Let's begin with the starting design, a 71-residue minibinder that lays two helices against its target, a 4'-phosphopantetheinyl transferase family protein from Bacillaceae. Every structure and binding effect here is computed; none is measured.

Target sequence: MIMHISSYRSKPYIYIVKVPDSIEEKQIQSFLHILPKEEKRRLLRIKNKKSFYQSLLGKILIRYVLIKNYNYTLNNINIRLGEFGKPYLADTNNINFNIAHSHNLVAAIFDNLHTVGIDIEKKVNIDLGIIGGVFCDFERDVFEAKSVNEKLDYFYDIWTLKECYLKNIGKGLSVPLTSFGFKKINSNYVIDNRDEESYKFENYDVNTNYLLSTCVNNLDFNSSELLHLNIDIFKNFIIKEL

Starting binder: NKKLKKEIEKLKEKLEYLKIKILMLEQKIEEAEEDGDDDDSDDYRSKLIELIDEKDVLYKRLKKARKKMNR

This is the structural model for those sequences.
Amino acid sequence: MIMHISSYRSKPYIYIVKVPDSIEEKQIQSFLHILPKEEKRRLLRIKNKKSFYQSLLGKILIRYVLIKNYNYTLNNINIRLGEFGKPYLADTNNINFNIAHSHNLVAAIFDNLHTVGIDIEKKVNIDLGIIGGVFCDFERDVFEAKSVNEKLDYFYDIWTLKECYLKNIGKGLSVPLTSFGFKKINSNYVIDNRDEESYKFENYDVNTNYLLSTCVNNLDFNSSELLHLNIDIFKNFIIKEL
Amino acid sequence: NKKLKKEIEKLKEKLEYLKIKILMLEQKIEEAEEDGDDDDSDDYRSKLIELIDEKDVLYKRLKKARKKMNR
């Protein structure tokens, strides 16, 4: 079998799926049946319904994209967890992906050449007095200069940028959040630390109350379109694979 | 002993990151409860329990590593 490699694309592909309030039990069982036993076992330990749906639909989204766009079959998808919990494909095809979820959205990013990270957050009103451990010094100065109405959006910009960066580099919890920062240059955020000249960042407003940030290890990328998928596509996908 | 000192520093950084995530999640729970969004509040609480468990594991590892450093 020849694996399709979408080589030399200059854009990552970003997918967003809405998590419904409920999924019929029969459909849940159909989704679970396409997952490997170990992933299914870990998934079934999730007791909270919304968290379960987020994780389930994330696992289905990854498989949908791999089969539809990268010539995988269910049987040759081998997803493992890295040292810090980041899922990756354990094969030689160099398909990079990352996944995030918040509230009723699941988002994933794919690239066939470059490492990727994604983070999505529903913007909720929080006490921003706790942010001392998030901002580096110049970010704190920018934050303090923002109007009250702009402070929350700035916080979520920086938070999601830092999260997607950490997810891209795969070092997890061992990099202090205050040790690096982001500056906005000509409408684009750029990481302002000496080590990171090769990463391109984008952020997006999604459905008015979500902020999504992406990180790609390739400076030549322009912004990508967000590909919104309906859960019905997964239902049809599963029927076809049975 | 230099390896143990590096391990202690990495554990401290991991714990600080988890503390920030826990605080953010606690704020999200408070907001969801004020908005009457029980589904979000329950989701955040489930995730909070997982973070607290991870923090407790890392804290125990830090305490053990500090005892080894003092022997």

The binder's first helix supplies the nonpolar contacts. Its Ile20, Lys21 and Met24 gather around target Trp159, while its Tyr17 hydrogen-bonds to target Glu163. The second helix is more polar: binder Asp40 pairs with target Lys50 and Lys122, and binder Asp43 and Lys47 add hydrogen bonds. This design is the current lead, and each mutant is built on, and compared with, the lead of the moment.

## Mutant 1: I20V + D43A

Binder Ile20 rests on target Gly133 and Trp159, while binder Asp43 touches target Lys50 and hydrogen-bonds to Ser51. Shortening both is computed to be unfavorable. Val20 keeps those neighbors and adds target Val134, but Ala43 only grazes the surface, and the second helix also loses hydrogen bonds to target Asn48 and Gln54. That polar loss is the likelier cause, though the swaps aren't separated.

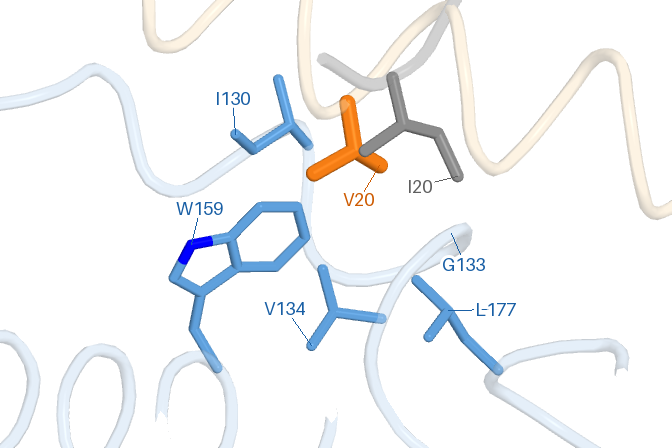
I20V near target Gly133, Val134 and Trp159, with the old side chain gray, the new one orange and target residues blue. Each close-up shows one of several predicted models, with close polar atoms joined by dashes; the text goes by what most predictions agree on, which may be fewer bonds.

## Mutant 2: E13K + K14R + K28S

Binder Glu13 touches target Pro176, Lys14 lies against target Leu173, and Lys28 forms a salt bridge with target Glu121. The predicted effect is about neutral. Ser28 gives up the bridge, but Lys13 adds target Ser174, Arg14 adds target Phe84, and binder Lys10 and Arg61 pair with target Glu83. Gains and losses may cancel, and we keep the starting design.

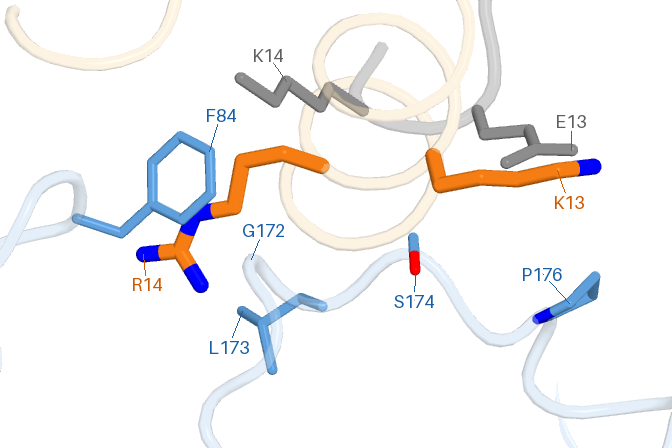
E13K and K14R beside target Phe84, Leu173, Ser174 and Pro176.

## Mutant 3: K14W + M24D

Binder Lys14 meets target Leu173, and Met24 sits against the rings of target Phe155 and Trp159. This mutant scores far below the current lead, with no reliable bound structure to inspect. Burying a carboxylate among aromatic rings means stripping away its water, so Asp24 is a natural suspect, though the bulky Trp14 may contribute.

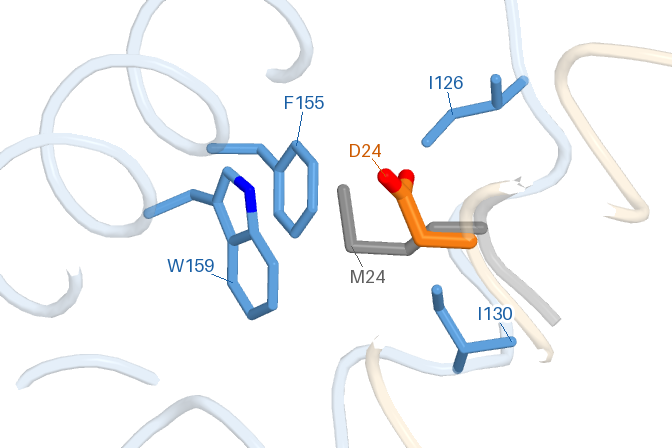
M24D among target Ile126, Ile130, Phe155 and Trp159.

## Mutant 4: Q27E + D39I + D40T

Binder Gln27 touches target Ile126 and hydrogen-bonds to the backbone of target Asp127. Binder Asp39 hardly engages, whereas Asp40 holds target Lys50, Lys122 and His103. Together, these swaps are expected to reduce affinity. Glu27 loses the backbone bond, Ile39 stays peripheral, and Thr40 merely leans on the histidine. Removing a negative charge from between lysines plausibly explains much of the cost.

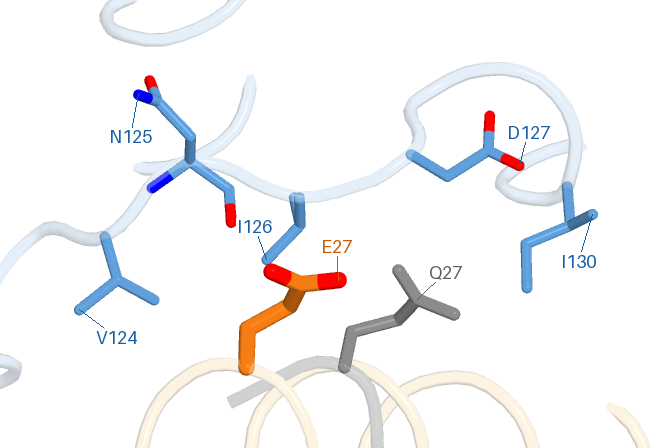
Q27E alongside target Asn125, Ile126 and Asp127.

## Mutant 5: I20L + K47L

Binder Ile20 contacts target Gly133 and Trp159, and Lys47 hydrogen-bonds to target Gln54. Here the predicted effect is negative. Leu20 keeps the glycine but misses the tryptophan, and Leu47 finds no lasting partner. Either loss could matter. Notice that leucine and isoleucine are the same size, so their branching may decide what they reach.

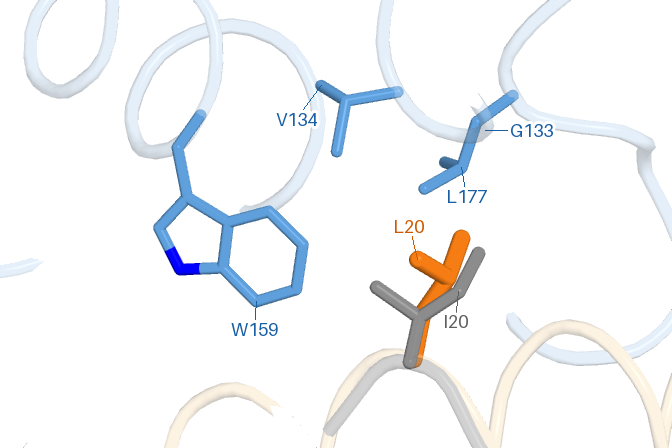
I20L with target Gly133, Val134, Trp159 and Leu177.

## Mutant 6: I20L + M24Q + Y44W

Binder Ile20 and Met24 both press on target Trp159, while Tyr44 just brushes target Val124. The combination is computed to be strongly unfavorable, and its placement on the target is uncertain. A polar amide at position 24 probably suits the aromatic patch poorly, but we can't separate that from the other swaps.

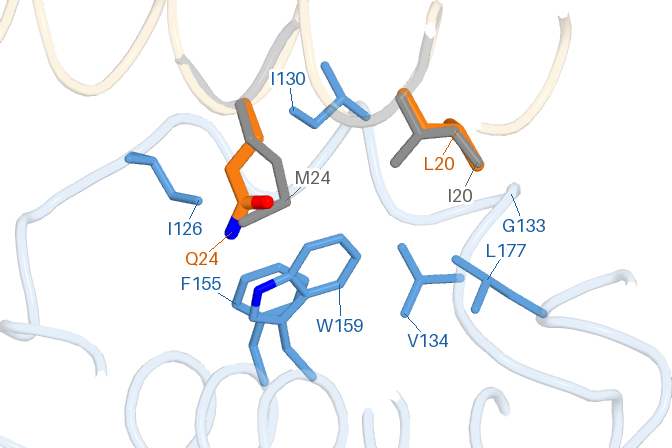
I20L and M24Q, laid onto the earlier design's pose, near target Gly133, Phe155 and Trp159.

## Mutant 7: L18M + K28I + E31D

Binder Leu18 touches target Leu173, Lys28 bridges to target Glu121, and both Lys28 and Glu31 contact target Val124. The mutant scores about level with the current lead, which stays. The binder shifts: Ile28 keeps the valine, Asp31 skims it, and Met18 has no stable contact. Binder Tyr17 loses its hydrogen bond, but binder Lys21 takes over the bridge to target Glu121, perhaps compensating.

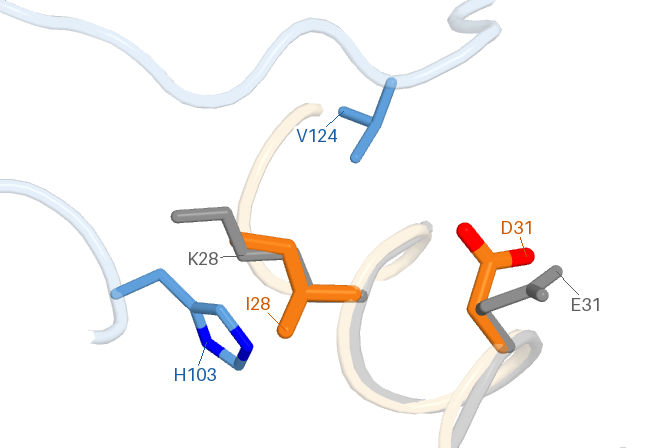
K28I and E31D near target His103 and Val124, with the old binder laid onto the new pose.

## Mutant 8: L23A + D40T

Binder Leu23 lies against target Ile130, and Asp40 engages target Lys50, His103 and Lys122. The pair scores below the current lead. No dependable pose emerges, so we can only infer that trimming a nonpolar contact and removing a well-placed charge is costly. Both mutants carrying D40T have now fallen behind, though neither tests it alone.

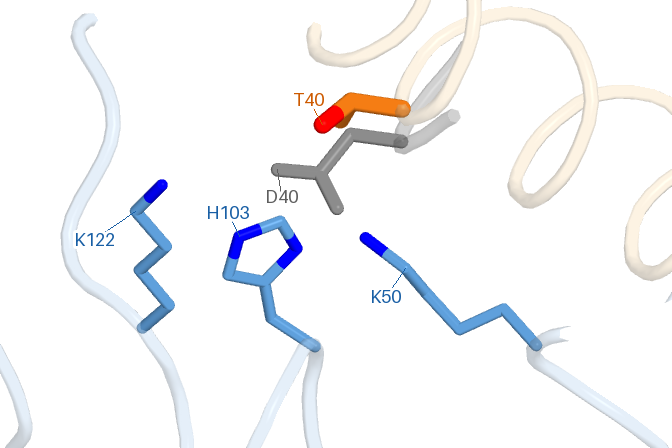
D40T amid target Lys50, His103 and Lys122.

## Mutant 9: E13D + D42N

Binder Glu13 touches target Pro176, and Asp42 makes a backbone hydrogen bond with target Asn48. Predicted affinity is essentially unchanged, so neither swap is kept. Asp13 adds target Ser174, while Asn42 loses the hydrogen bond. These positions appear to tolerate conservative changes.

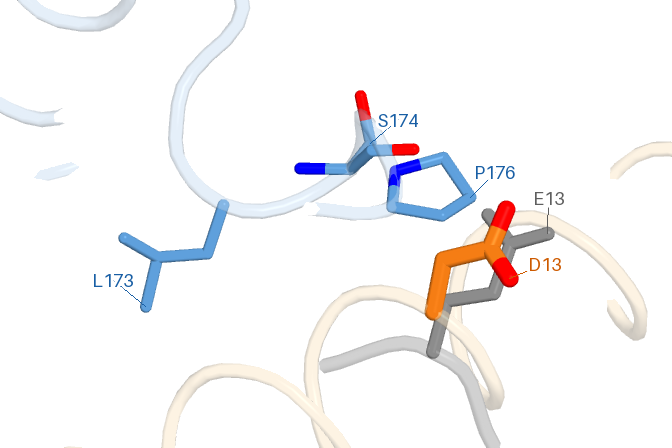
E13D next to target Leu173, Ser174 and Pro176.

## Mutant 10: K28P + D43P + K47Y

Binder Lys28, Asp43 and Lys47 make polar links to target Glu121, Ser51 and Gln54, respectively. The predicted effect is strongly negative, and the new contacts can't be assigned. Proline lacks the backbone amide hydrogen that a helix relies on, so putting one in each helix may damage the binder's own fold.

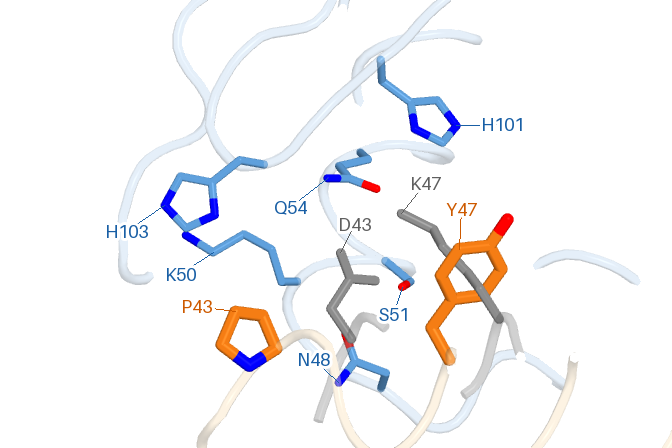
D43P and K47Y facing target Asn48, Lys50, Ser51 and Gln54.

## Mutant 11: E13I + Q27R + D39E

Binder Glu13 meets target Pro176, Gln27 bonds to the backbone of target Asp127, and Asp39 grazes target Lys50. This set is computed to be roughly neutral, and the lead stands. Ile13 spreads across target Ser174 to Pro176, Arg27 reaches target Ile130, and Glu39 pairs with target Lys49. Hydrogen bonds disappear at binder positions 27 and 42, which may offset those gains.

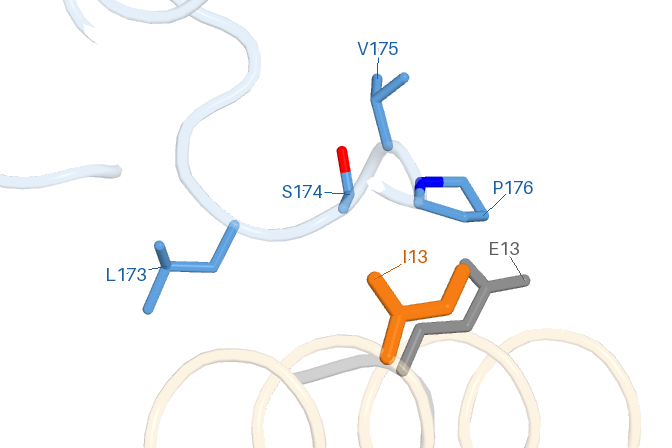
E13I against target Ser174, Val175 and Pro176.

## Mutant 12: Q27L + D43K

Binder Gln27 hydrogen-bonds to the target backbone at Asp127, and binder Asp43 to target Ser51, right beside target Lys50. Replacing them is expected to reduce affinity sharply. Without a trustworthy pose, we fall back on chemistry: leucine's side chain can't hydrogen-bond, and Lys43 may be repelled by the target's lysine.

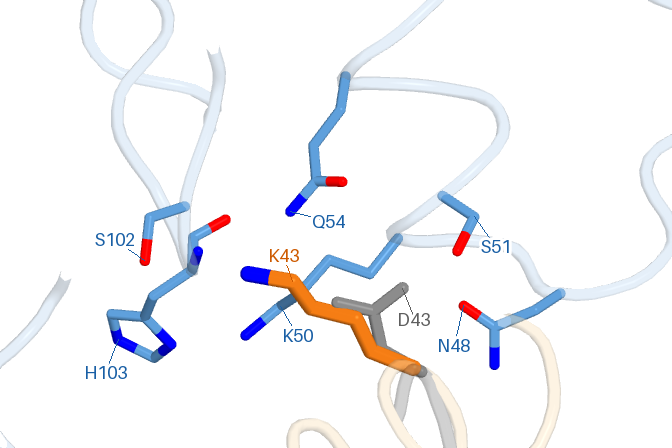
D43K, laid onto the earlier design's pose, near target Asn48, Lys50 and Ser51.

## Mutant 13: M24F + Q27E

Binder Met24 contacts target Phe155 and Trp159, and Gln27 contacts target Ile126 and Asp127. This pair is computed to be favorable, and the mutant becomes the current lead. Phe24 keeps the aromatic partners and extends to target Glu121, Ile126, Ile130 and Tyr156. Binder Lys21 gains a salt bridge to target Glu163, although contacts with target Leu173 fall away.

Glu27 retains the backbone bond but puts its charge near the like charge of target Asp127. The likelier source of the gain is therefore the broad, rigid ring filling the nonpolar pocket, though neither swap is tested alone.

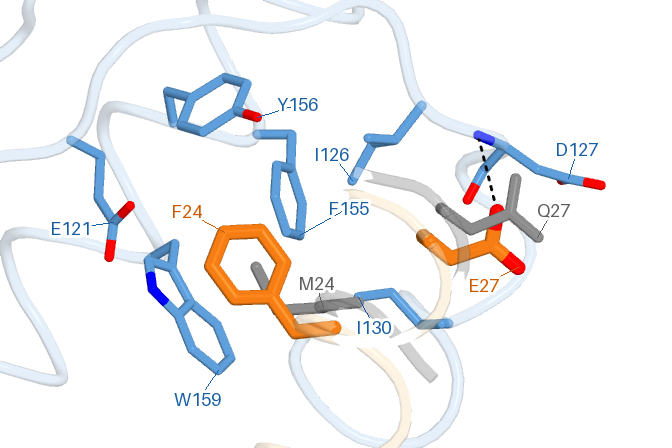
M24F and Q27E with target Ile126, Asp127, Ile130, Phe155, Tyr156 and Trp159.

## Mutant 14: K21A + F24I + K28E

In the new lead, binder Phe24 fills the pocket, flanked by Lys21 and Lys28, which pair with target Glu163 and Glu121. The mutant scores far below that lead and can't be placed with confidence. It probably suffers in several ways, since the ring and both positive charges are gone, and Glu28 would face another acid.

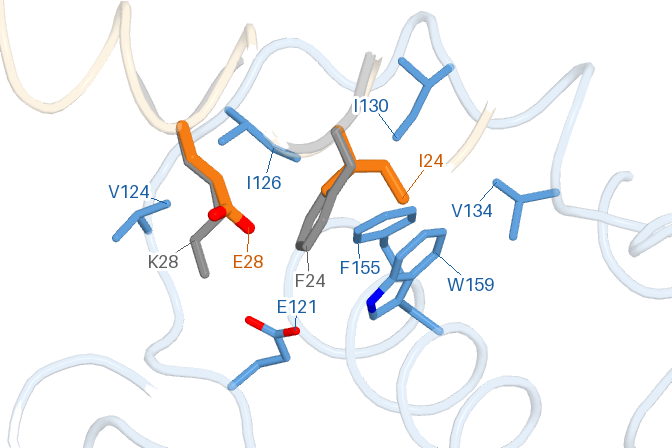
F24I and K28E, laid onto the earlier design's pose, near target Glu121, Val124, Phe155 and Trp159.

## Mutant 15: I20F + K21Y + L23V

Binder Ile20 and Lys21 lie against target Trp159, with Lys21 also bridging to target Glu163, while Leu23 now only skims target Ile130. The predicted effect is large and negative. No bound arrangement is convincing, but new rings beside binder Phe24 may overcrowd the site, and tyrosine can't replace the salt bridge.

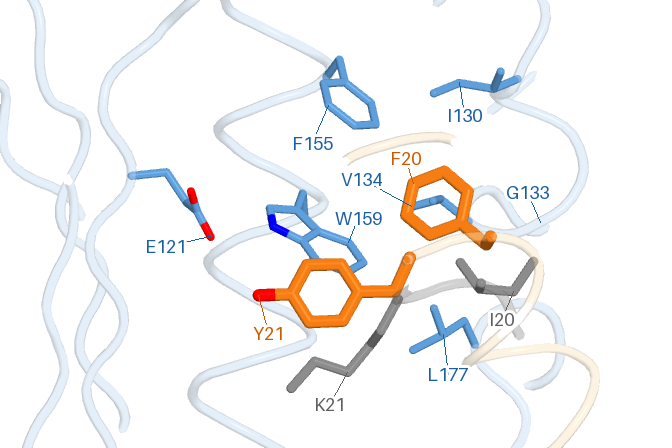
I20F and K21Y around target Gly133, Trp159 and Leu177.

## Mutant 16: F24L + D39N

Binder Phe24 spans the pocket from target Ile126 to Trp159, whereas Asp39 only brushes target Asn48 and Lys50. These swaps are expected to reduce affinity greatly. Leu24 reaches just target Phe155 and Trp159, and binder Lys21 loses its salt bridge. Asn39 remains marginal, so the missing ring is the probable cause. Being nonpolar doesn't seem to be enough at position 24.

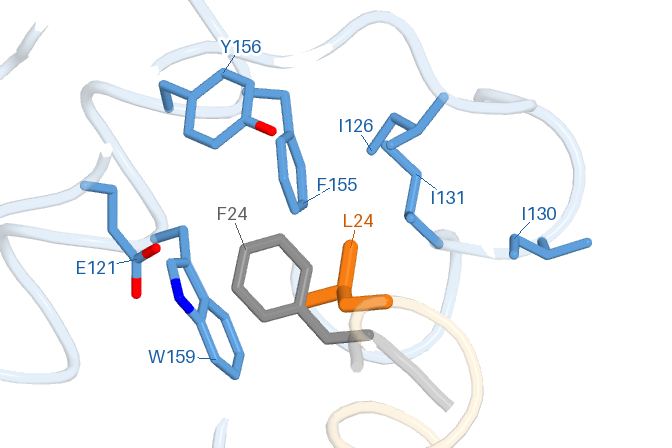
F24L among target Ile126, Ile130, Phe155, Tyr156 and Trp159.

## Mutant 17: E13K + E30K + E31G

Binder Glu13 touches target Ser174 and Pro176, Glu30 has no regular partner, and Glu31 rests on target Asn125. The predicted effect is positive, and all three swaps are kept. The new residues themselves explain little: Lys13 retains only the serine, Lys30 stays free, and Gly31 scarcely reaches the target.

Elsewhere, binder Leu23 settles against target Ile130, and target Lys122 gains a salt bridge from binder Asp37 and a hydrogen bond to its backbone from binder Lys28. Glycine may let the nearby loop adjust, or the more positive charge may help.

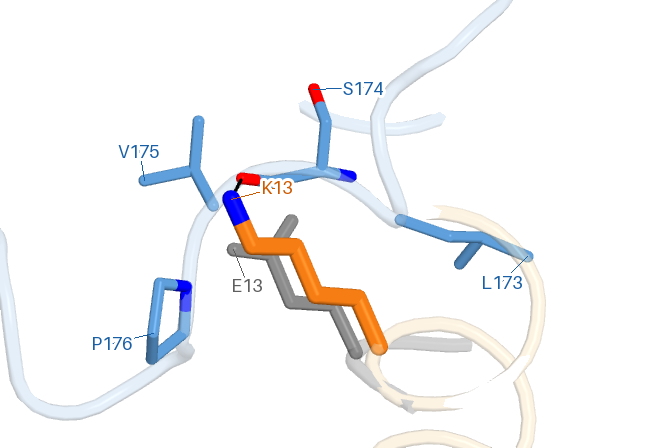
E13K beside target Leu173, Ser174, Val175 and Pro176.

## The overall best design

That last mutant is our best, carrying E13K + M24F + Q27E + E30K + E31G. It scores far above the starting design, and its interface is predicted with confidence.

Final binder: NKKLKKEIEKLKKKLEYLKIKILFLEEKIKGAEEDGDDDDSDDYRSKLIELIDEKDVLYKRLKKARKKMNR

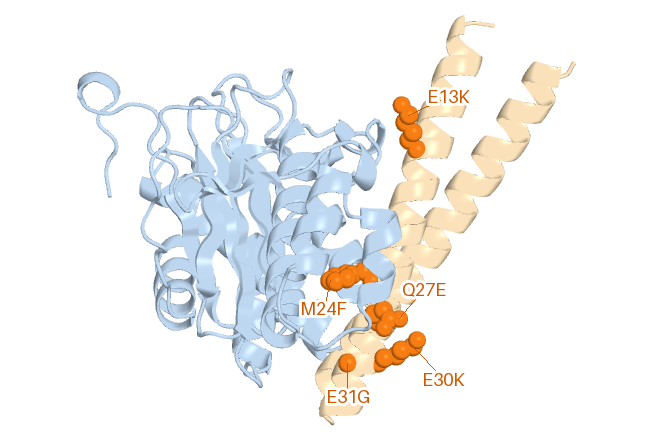
The whole final complex, with the target pale blue, the binder pale orange and side chains that differ from the start as orange spheres.

So what does this target want? On the first helix, the predictions favor phenylalanine at binder position 24, in the pocket lined by target Ile126, Ile130, Phe155, Tyr156 and Trp159. Around it they favor keeping the binder's medium-sized nonpolar Ile20 and Leu23, with Tyr17 and a positive Lys21 addressing target Glu163. On the second helix, they favor an acid at position 40 between target Lys50 and Lys122, and hydrogen-bonding side chains at 43 and 47 for target Ser51 and Gln54.

Binder positions 13, 27, 28 and 39 accept more variety. Because the swaps come in groups, individual blame remains an inference, but the predictions argue against polar or branched aliphatic residues at 24, added rings at 20 and 21, losing the acids at 40 and 43, and proline within either helix.